Antibody Fv design against a DUF7167 domain-containing protein

The target was a DUF7167 domain-containing protein from unclassified Markadamsvirinae, possibly just one domain of it. Its site combined a charged helical stretch, a sheet surface with exposed hydrophobic side chains, and residues near both termini.

Target sequence: MKKMFVIVSNGFAYADRAVDLDITEKEFKALPTKEQEERVRDAAAEYMDIWVETDGPTVLVYVSLGLVGCDQCTETDYTPAQWEKLYPEEREEHIIEKAWDCVDYFEVAAINEAALKNEHRGIH

Starting Fv: VH: EVQLVESGGGLVQPGGSLRLSCAASGFNFRYFSMSWVRQAPGKGLEWVSLIDVDSETNYADSVKGRFIISRDNSKNTLYLQMNSLRAEDTAVYYCARNRPNGRMDVWGQGTTVTVSS VL: DIQLTQSPSFLSASVGDRVTITCRASQGIRDGLAWYQQKPGKAPKLLIYGASSLQSGVPSRFSGSGSGTEFKLTISSLQPEDFATYYCQQGYDDDALTFGQGTRLEIK

Predicted starting complex, target first:
Amino acid sequence: MKKMFVIVSNGFAYADRAVDLDITEKEFKALPTKEQEERVRDAAAEYMDIWVETDGPTVLVYVSLGLVGCDQCTETDYTPAQWEKLYPEEREEHIIEKAWDCVDYFEVAAINEAALKNEHRGIH
Amino acid sequence: EVQLVESGGGLVQPGGSLRLSCAASGFNFRYFSMSWVRQAPGKGLEWVSLIDVDSETNYADSVKGRFIISRDNSKNTLYLQMNSLRAEDTAVYYCARNRPNGRMDVWGQGTTVTVSS
Amino acid sequence: DIQLTQSPSFLSASVGDRVTITCRASQGIRDGLAWYQQKPGKAPKLLIYGASSLQSGVPSRFSGSGSGTEFKLTISSLQPEDFATYYCQQGYDDDALTFGQGTRLEIK
Repeated sequence: MKKMFVIVSNGFAYADRAVDLDITEKEFKALPTKEQEERVRDAAAEYMDIWVETDGPTVLVYVSLGLVGCDQCTETDYTPAQWEKLYPEEREEHIIEKAWDCVDYFEVAAINEAALKNEHRGIH
Repeated sequence: EVQLVESGGGLVQPGGSLRLSCAASGFNFRYFSMSWVRQAPGKGLEWVSLIDVDSETNYADSVKGRFIISRDNSKNTLYLQMNSLRAEDTAVYYCARNRPNGRMDVWGQGTTVTVSS
Repeated sequence: DIQLTQSPSFLSASVGDRVTITCRASQGIRDGLAWYQQKPGKAPKLLIYGASSLQSGVPSRFSGSGSGTEFKLTISSLQPEDFATYYCQQGYDDDALTFGQGTRLEIK
């Protein structure tokens, strides 16, 4: 009986995460599609640590999946001065957009996490 | 870039055999079910076969017993062995990546099989 | 096997029109329906899955609705590039995936 997992990658080799959805493949397939999507997205987000750095010429968004030295970053279109002029809600929207741009995630079925790691060597 | 590329199509006589290949790149092939879908000239789409991550297989009744789907995860390649070919097997054959809810989110460009005397 | 029947088989419409294509399943399939677009000489392209979820990169003028046995694909404002054949496909029975017979959309 296979269980459902989500693989999350920020592009660094060997820094992928496997997130247990705590549900069998059969149970997952029986959920409405929108609930499937929500669970997968929420699982991917669980291990994303996101922050912003404003000390350079452009504002950067960083994403970590918990492995030291494997922090992905993406430039926003804003200088720090322009960033300060945005409403807080606008900043949050840009942060979320940039963070998800540097992450790939997808659902997989496997017997357990150990089987996943044996088949996918990029999981830490 | 996620990509599927079919090969192995051609002209074959009725009763003959042909083996199709589908090379996958840009994603972790072993985690996905894969399908073959065919389309006869001027006709609609017909699902042919599926192989899941455990290499369990399913076939459309029209090809059962004649076609064999297989996969080699070490080569990121999907295969379709077609035996006892008939004129009605003439089609463009697409490989496609399945998701758990059965949708086919990535398709190759197809390879043409013509079964004719 | 679950039979899918599309209507109409052919449709001709003008740029800017609202177009609806219907798919009926021979038994209940919950939300297990996908819609594909296929242009001549090209592979099919996934538009909608789970009856109403829009695939990434698909224009928002495409939408899907329905559940159980009746499903609809709607194009809210038809564009010239929407000339294509459209297929529904059920993935509810993953032992035997099936497609509808197709709907050819011609632009006047």

All structures here were computed, and every change in binding was a prediction, not a measurement. Binder residues are marked VH or VL and numbered sequentially along each chain, not by an antibody scheme. Unmarked residues are the target's.

In the starting model, VH Y31 lay against F106, L116 and H120, with VH F32 also on F106. VH P100 rested on E107. Salt bridges joined VH D54 to K2, VH R99 to E107 and VL D94 to K29. VL D31 hydrogen-bonded to T33, and VL Y49 to E37. This Fv was the first working design, and each trial was built on and compared with the working design of the time.

Trial 1. The VH N28G variant was predicted to bind about as well as the working design. Neither asparagine nor glycine made a lasting target contact from this CDR-H1 position, so there was probably little to lose. The substitution was not kept.

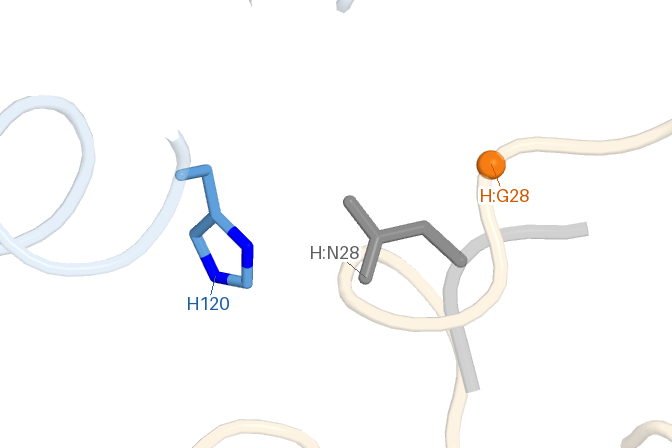
VH N28G near H120, with the old side chain gray, the new residue orange and the target blue. These views use one predicted model apiece and draw its polar contacts as dashes; the description keeps to bonds found in a majority of the models.

Trial 2. Taken on its own, VH Y31G appeared to strongly disfavor predicted binding. The tyrosine had covered F106, L116 and H120, and with glycine the complex could no longer be modelled reliably. This suggested that the largely hydrophobic patch needed a sizeable side chain from CDR-H1. Tyrosine stayed.

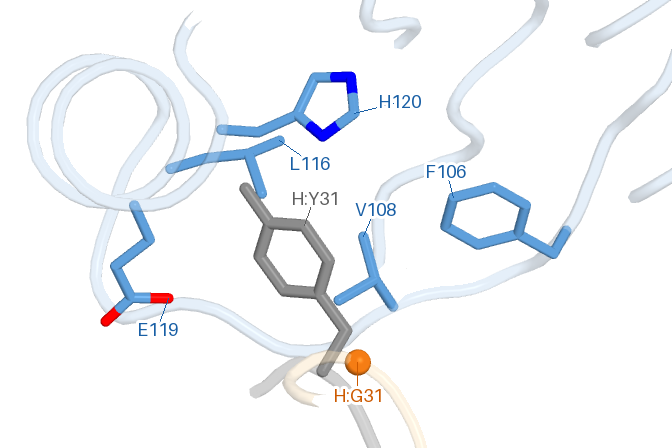
VH Y31G with F106, V108, L116, E119 and H120.

Trial 3. With VH N28G and VH Y31H together, computed affinity came out far behind the working design. No dependable binding pose emerged. Since VH N28G alone had been neutral, the histidine was the likelier cause: its smaller, more polar ring may have been a poor cover for F106 and L116. Neither was kept.

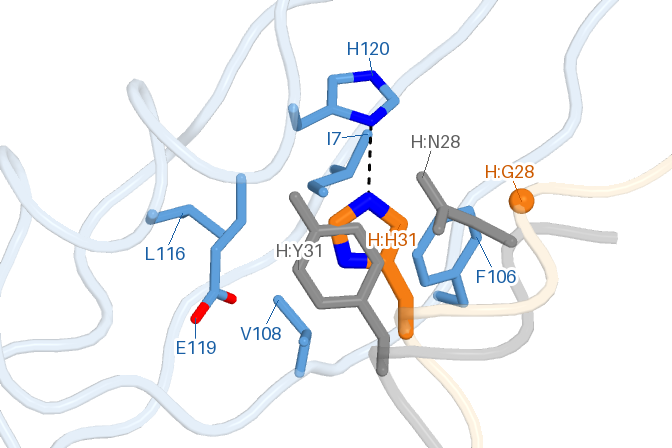
VH Y31H and VH N28G with I7, F106, V108, L116 and H120.

Trial 4. The VL D94T variant was expected to bind about as avidly as the working design. In CDR-L3, the salt bridge to K29 became a hydrogen bond, and VL D31 settled against T33. A neutral polar partner seemed enough for this lysine, but the substitution was not adopted.

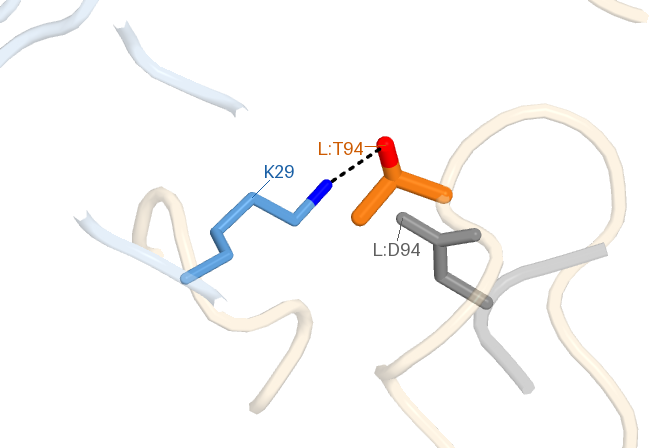
VL D94T beside K29.

Trial 5. Taken together, VH N28K, VH R30L and VL Y49D appeared to disfavor binding in the prediction. VH K28 gained a hydrogen bond to S9 and a salt bridge to D16, and VH L30 leaned on H120, which the arginine had only grazed. New contacts also linked VH N101 to K29 and VH R103 to E107. However, framework residue VL Y49 had lain against T33 and hydrogen-bonded to E37, whereas aspartate put a negative charge beside that glutamate. Repulsion may have outweighed the gains, though no substitution was tested alone. All were dropped.

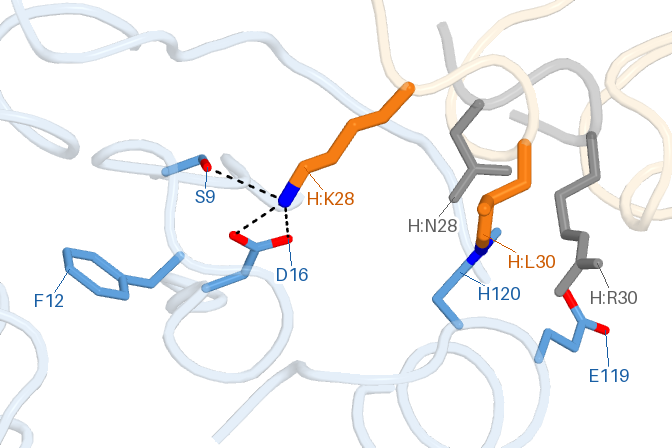
VH R30L and VH N28K with S9, F12, D16, E119 and H120.

Trial 6. The predicted affinity of the VH V53S and VL D31A variant fell far behind the working design. The Fv could not be placed with confidence. VH V53, in CDR-H2, had made no steady contact, while VL D31, in CDR-L1, had hydrogen-bonded to the side chain and backbone of T33. Alanine's side chain cannot make those bonds, a plausible but unisolated cause. The pair was discarded.

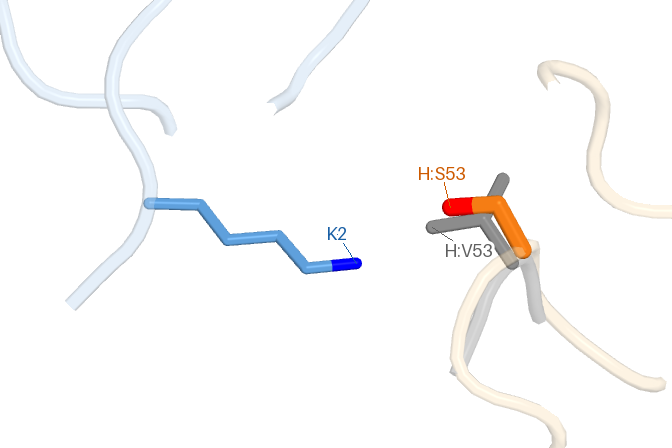
VH V53S near K2, with the variant laid onto the earlier design's pose.

Trial 7. The VH P100Y variant was predicted to bind roughly as well as the working design. Proline in CDR-H3 had touched only E107, whereas tyrosine also reached M4, E25, F28 and K29. VH D54 gained contact with I111 and VL D31 with T33, but VH Y31 lost H120. Fitting the large ring may have cost as much as it gained. Proline stayed.

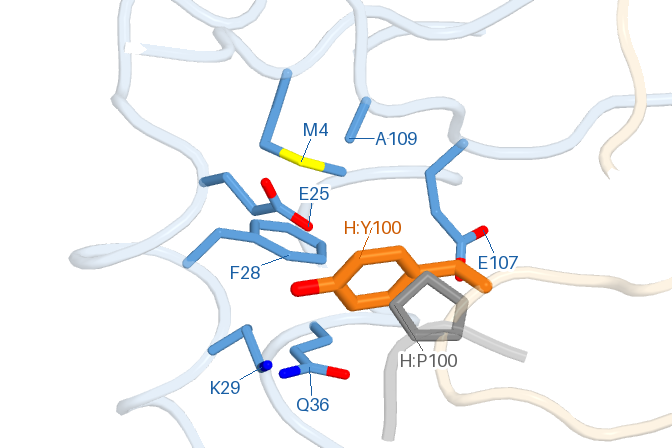
VH P100Y among M4, E25, F28, K29, E107 and A109.

Trial 8. On its own, VH Y31M appeared binding-neutral in the model. Methionine kept the contacts with F106, L116 and H120 and added V108, while VH N28 gained a hydrogen bond to H120. Beside the glycine and histidine results, this suggested that the patch needed hydrophobic bulk but not necessarily a ring. The working design was unchanged.

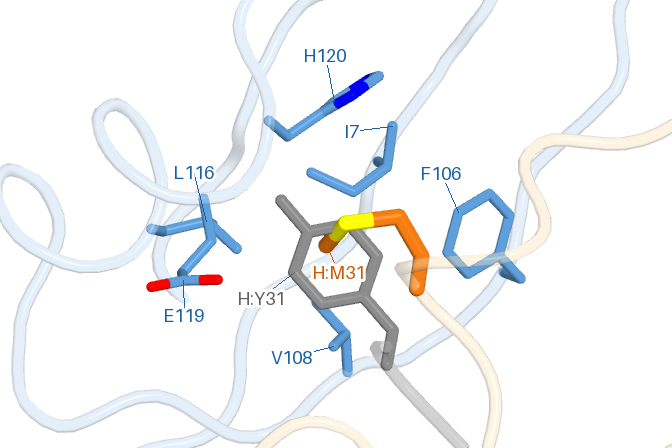
VH Y31M with F106, V108, L116 and H120.

Trial 9. With VH D54M and VL D31T, modelled affinity came out far behind the working design. There was no trustworthy pose to inspect. Methionine removed the charge that had paired with K2 from CDR-H2, and threonine may have been unable to reproduce the aspartate's bonds to T33. Either or both could have been responsible, and neither was kept.

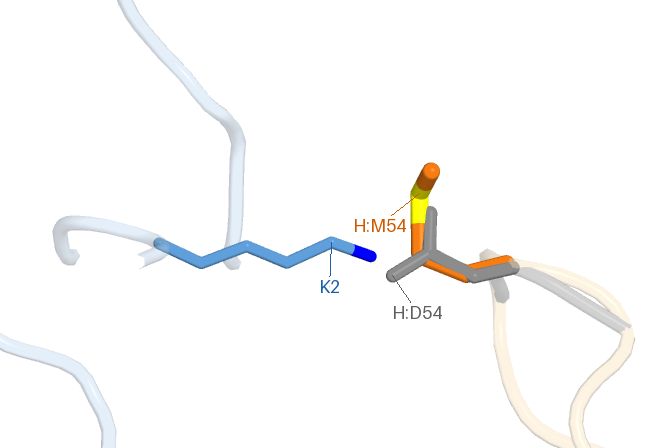
VH D54M near K2, with the variant laid onto the earlier design's pose.

Trial 10. The variant carrying VH N28H, VH Y31W and VL R30W was expected to bind about as well as the working design. VH H28 reached F106 and H120. VH W31 kept the tyrosine's contacts, added V108 and E119, and hydrogen-bonded to H120, while VH R30 gained a salt bridge to E119. VL W30 only brushed A30, as the arginine had. The patch seemed to tolerate a larger aromatic residue, but the contacts did not explain why nothing was gained. The set was not adopted.

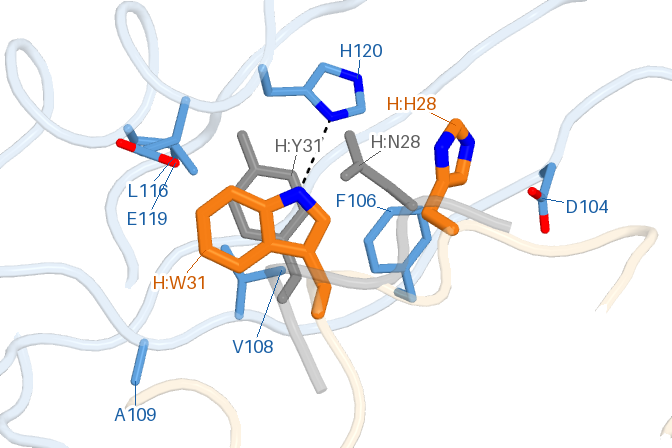
VH Y31W and VH N28H with F106, V108, L116, E119 and H120.

Trial 11. In combination, VH D54E and VL S53D appeared to strongly disfavor predicted binding. The complex had no well-defined arrangement. Glutamate preserved the charge that had paired with K2 but lengthened its reach. In CDR-L2, VL S53 had sat at the edge of T33, K34 and E37, so aspartate there may have repelled E37. The effects could not be separated, and both were dropped.

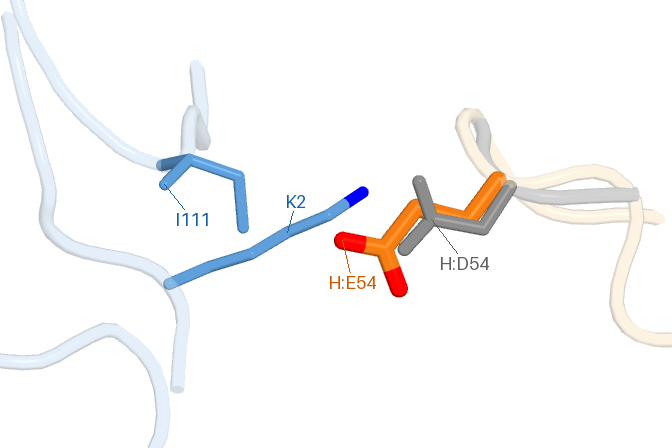
VH D54E near K2 and I111, with the variant laid onto the earlier design's pose.

Trial 12. The computed affinity of the VH R30S and VL S53M variant came out ahead of the working design. Where arginine had only skimmed H120, VH S30 hydrogen-bonded to it through both side chain and backbone. VL M53 turned the serine's marginal contacts into close packing with T33, K34 and E37, probably by lying along their nonpolar portions. VH R103 also gained a salt bridge to E37. The credit could not be divided, and both substitutions entered the working design.

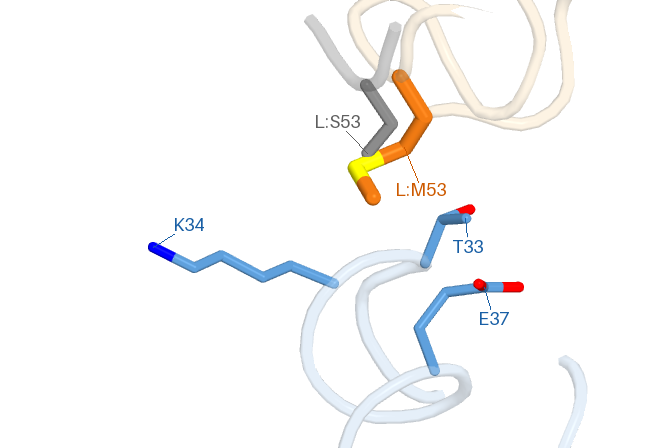
VL S53M with T33, K34 and E37.

Trial 13. The variant with VH S30T, VL R30N and VL Y49R was predicted to bind more avidly than the working design. VH T30 exchanged the serine's bonds to H120 for packing and a backbone hydrogen bond with R121. VH Y31 likewise shifted from H120 to R121, and VH V53 met V108. VL N30 gave up the arginine's packing and hydrogen bond with A30. VL R49 replaced the tyrosine's hydrogen bond to E37 with a salt bridge, while VH R103 lost its own. A positive charge facing E37 fitted the opposite result with VL Y49D, though both came in combinations. All three were carried forward.

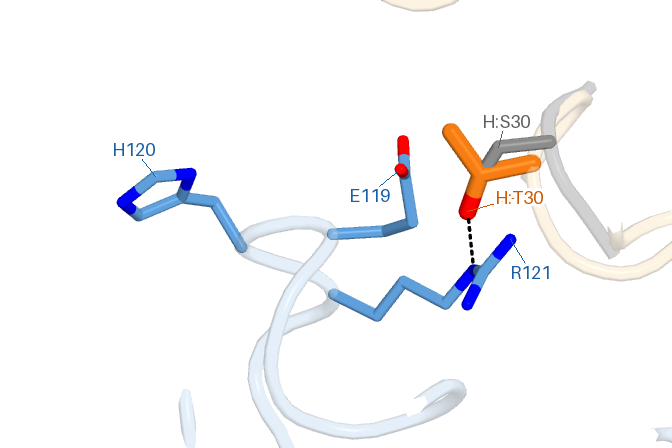
VH S30T with E119, H120 and R121.

Trial 14. Taken alone, VH D54L appeared to disfavor binding in the model. The aspartate had by now been pairing with K2, lying against A110 and I111, and hydrogen-bonding to the I111 backbone. Leucine made only glancing contact with K2 and E119, and VH T30 and VH Y31 lost their bonds to R121. Together with the methionine and glutamate variants, this suggested that both the charge and the short reach of aspartate mattered. It stayed.

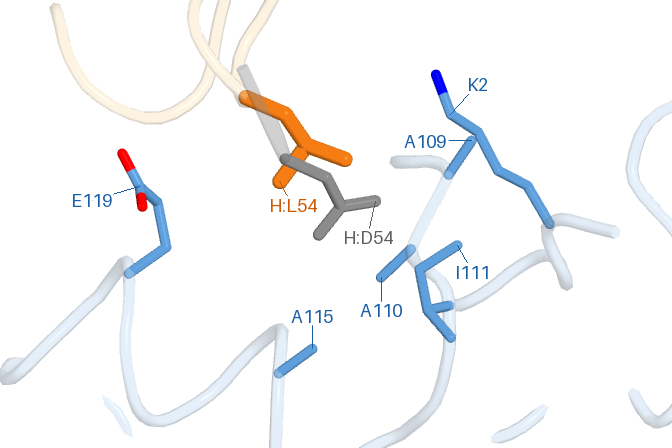
VH D54L with K2, A110, I111 and E119.

Trial 15. With VH R103M and VL D94H, predicted affinity came out far behind the working design. VH R103, in CDR-H3, had been forming a salt bridge with E107, whereas methionine found no stable partner. VL H94 still touched K29 and removed a like charge near E25, but lost the salt bridge. The bonds from CDR-H1 to R121 also disappeared. The earlier tolerance of VL D94T pointed toward the arginine as the greater loss, although histidine might not have behaved like threonine. Neither was kept.

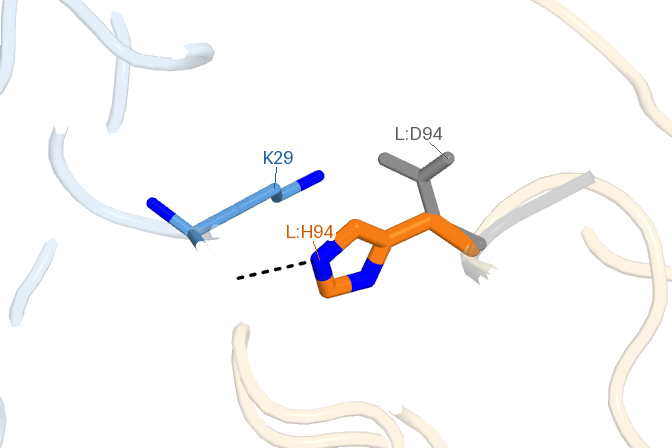
VL D94H beside K29, with the old binder laid onto the new pose.

Trial 16. The VH P100V variant was expected to bind more avidly than the working design. Proline had by this stage been touching M4, E107 and V108. Valine kept these, added E25, F28, K29 and A109, and made a backbone hydrogen bond to E107. VH R103 regained its bridge to E37. Valine has the backbone NH that proline lacks, and its compact side chain probably fitted this recess better than tyrosine, though tyrosine had been tried in an earlier design. It joined the working design.

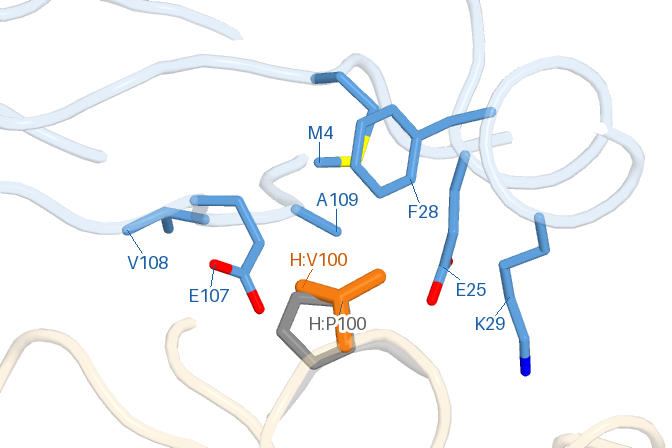
VH P100V among M4, E25, F28, K29, E107, V108 and A109.

Trial 17. By itself, VH Y31R appeared to disfavor predicted binding. The tyrosine had been lying against I7, F106, R121 and I123 and hydrogen-bonding to D16. Arginine kept I7 and F106, formed a salt bridge with D16 and bonded to the L116 backbone, but lost R121 and I123. VH T30 and VH V53 also let go of R121. A positive charge probably suited the neighborhood of R121 poorly, despite the new ion pair. Tyrosine stayed.

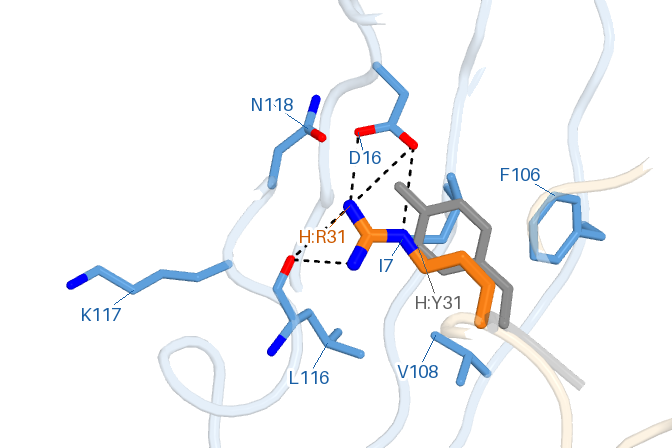
VH Y31R with I7, D16, F106, V108 and L116.

The best design overall came from trial 16 and carried VH R30T, VH P100V, VL R30N, VL Y49R and VL S53M. It was predicted to bind far better than the starting Fv, with a confidently modelled interface.

Final Fv: VH: EVQLVESGGGLVQPGGSLRLSCAASGFNFTYFSMSWVRQAPGKGLEWVSLIDVDSETNYADSVKGRFIISRDNSKNTLYLQMNSLRAEDTAVYYCARNRVNGRMDVWGQGTTVTVSS VL: DIQLTQSPSFLSASVGDRVTITCRASQGINDGLAWYQQKPGKAPKLLIRGASMLQSGVPSRFSGSGSGTEFKLTISSLQPEDFATYYCQQGYDDDALTFGQGTRLEIK

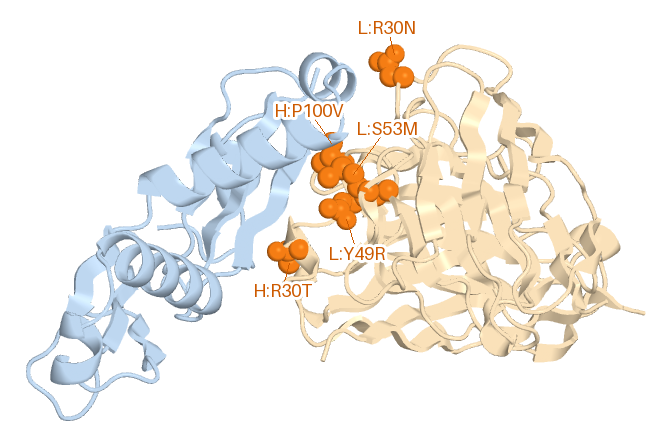
The final complex, with the target pale blue, the binder pale orange and side chains that differ from the start as orange spheres.

On the sheet side of the site, the predictions favored a large, uncharged, hydrophobic residue at VH 31 over F106, with tyrosine matched but not beaten by methionine. They favored a compact hydrophobic residue with a free backbone NH at VH 100, between M4, F28 and E107, and aspartate at VH 54 facing K2 and the I111 backbone. Arginines at VH 99 and VH 103 met E107 and E37 in the final model, though VH 99 was never varied.

Evidence elsewhere came mostly from combined substitutions. It favored a small hydroxyl-bearing residue at VH 30 beside H120 and R121, arginine at VL 49 facing E37, methionine at VL 53 along the helix, and aspartate at VL 31 on T33. Either aspartate or threonine served at VL 94 beside K29.

The predictions argued against small, polar or positively charged replacements at VH 31 and against replacing VH D54. Less certainly, they disfavored acidic residues near E37 and the loss of VL D31 or VH R103. Added contacts often brought no predicted gain, particularly when existing ones were displaced.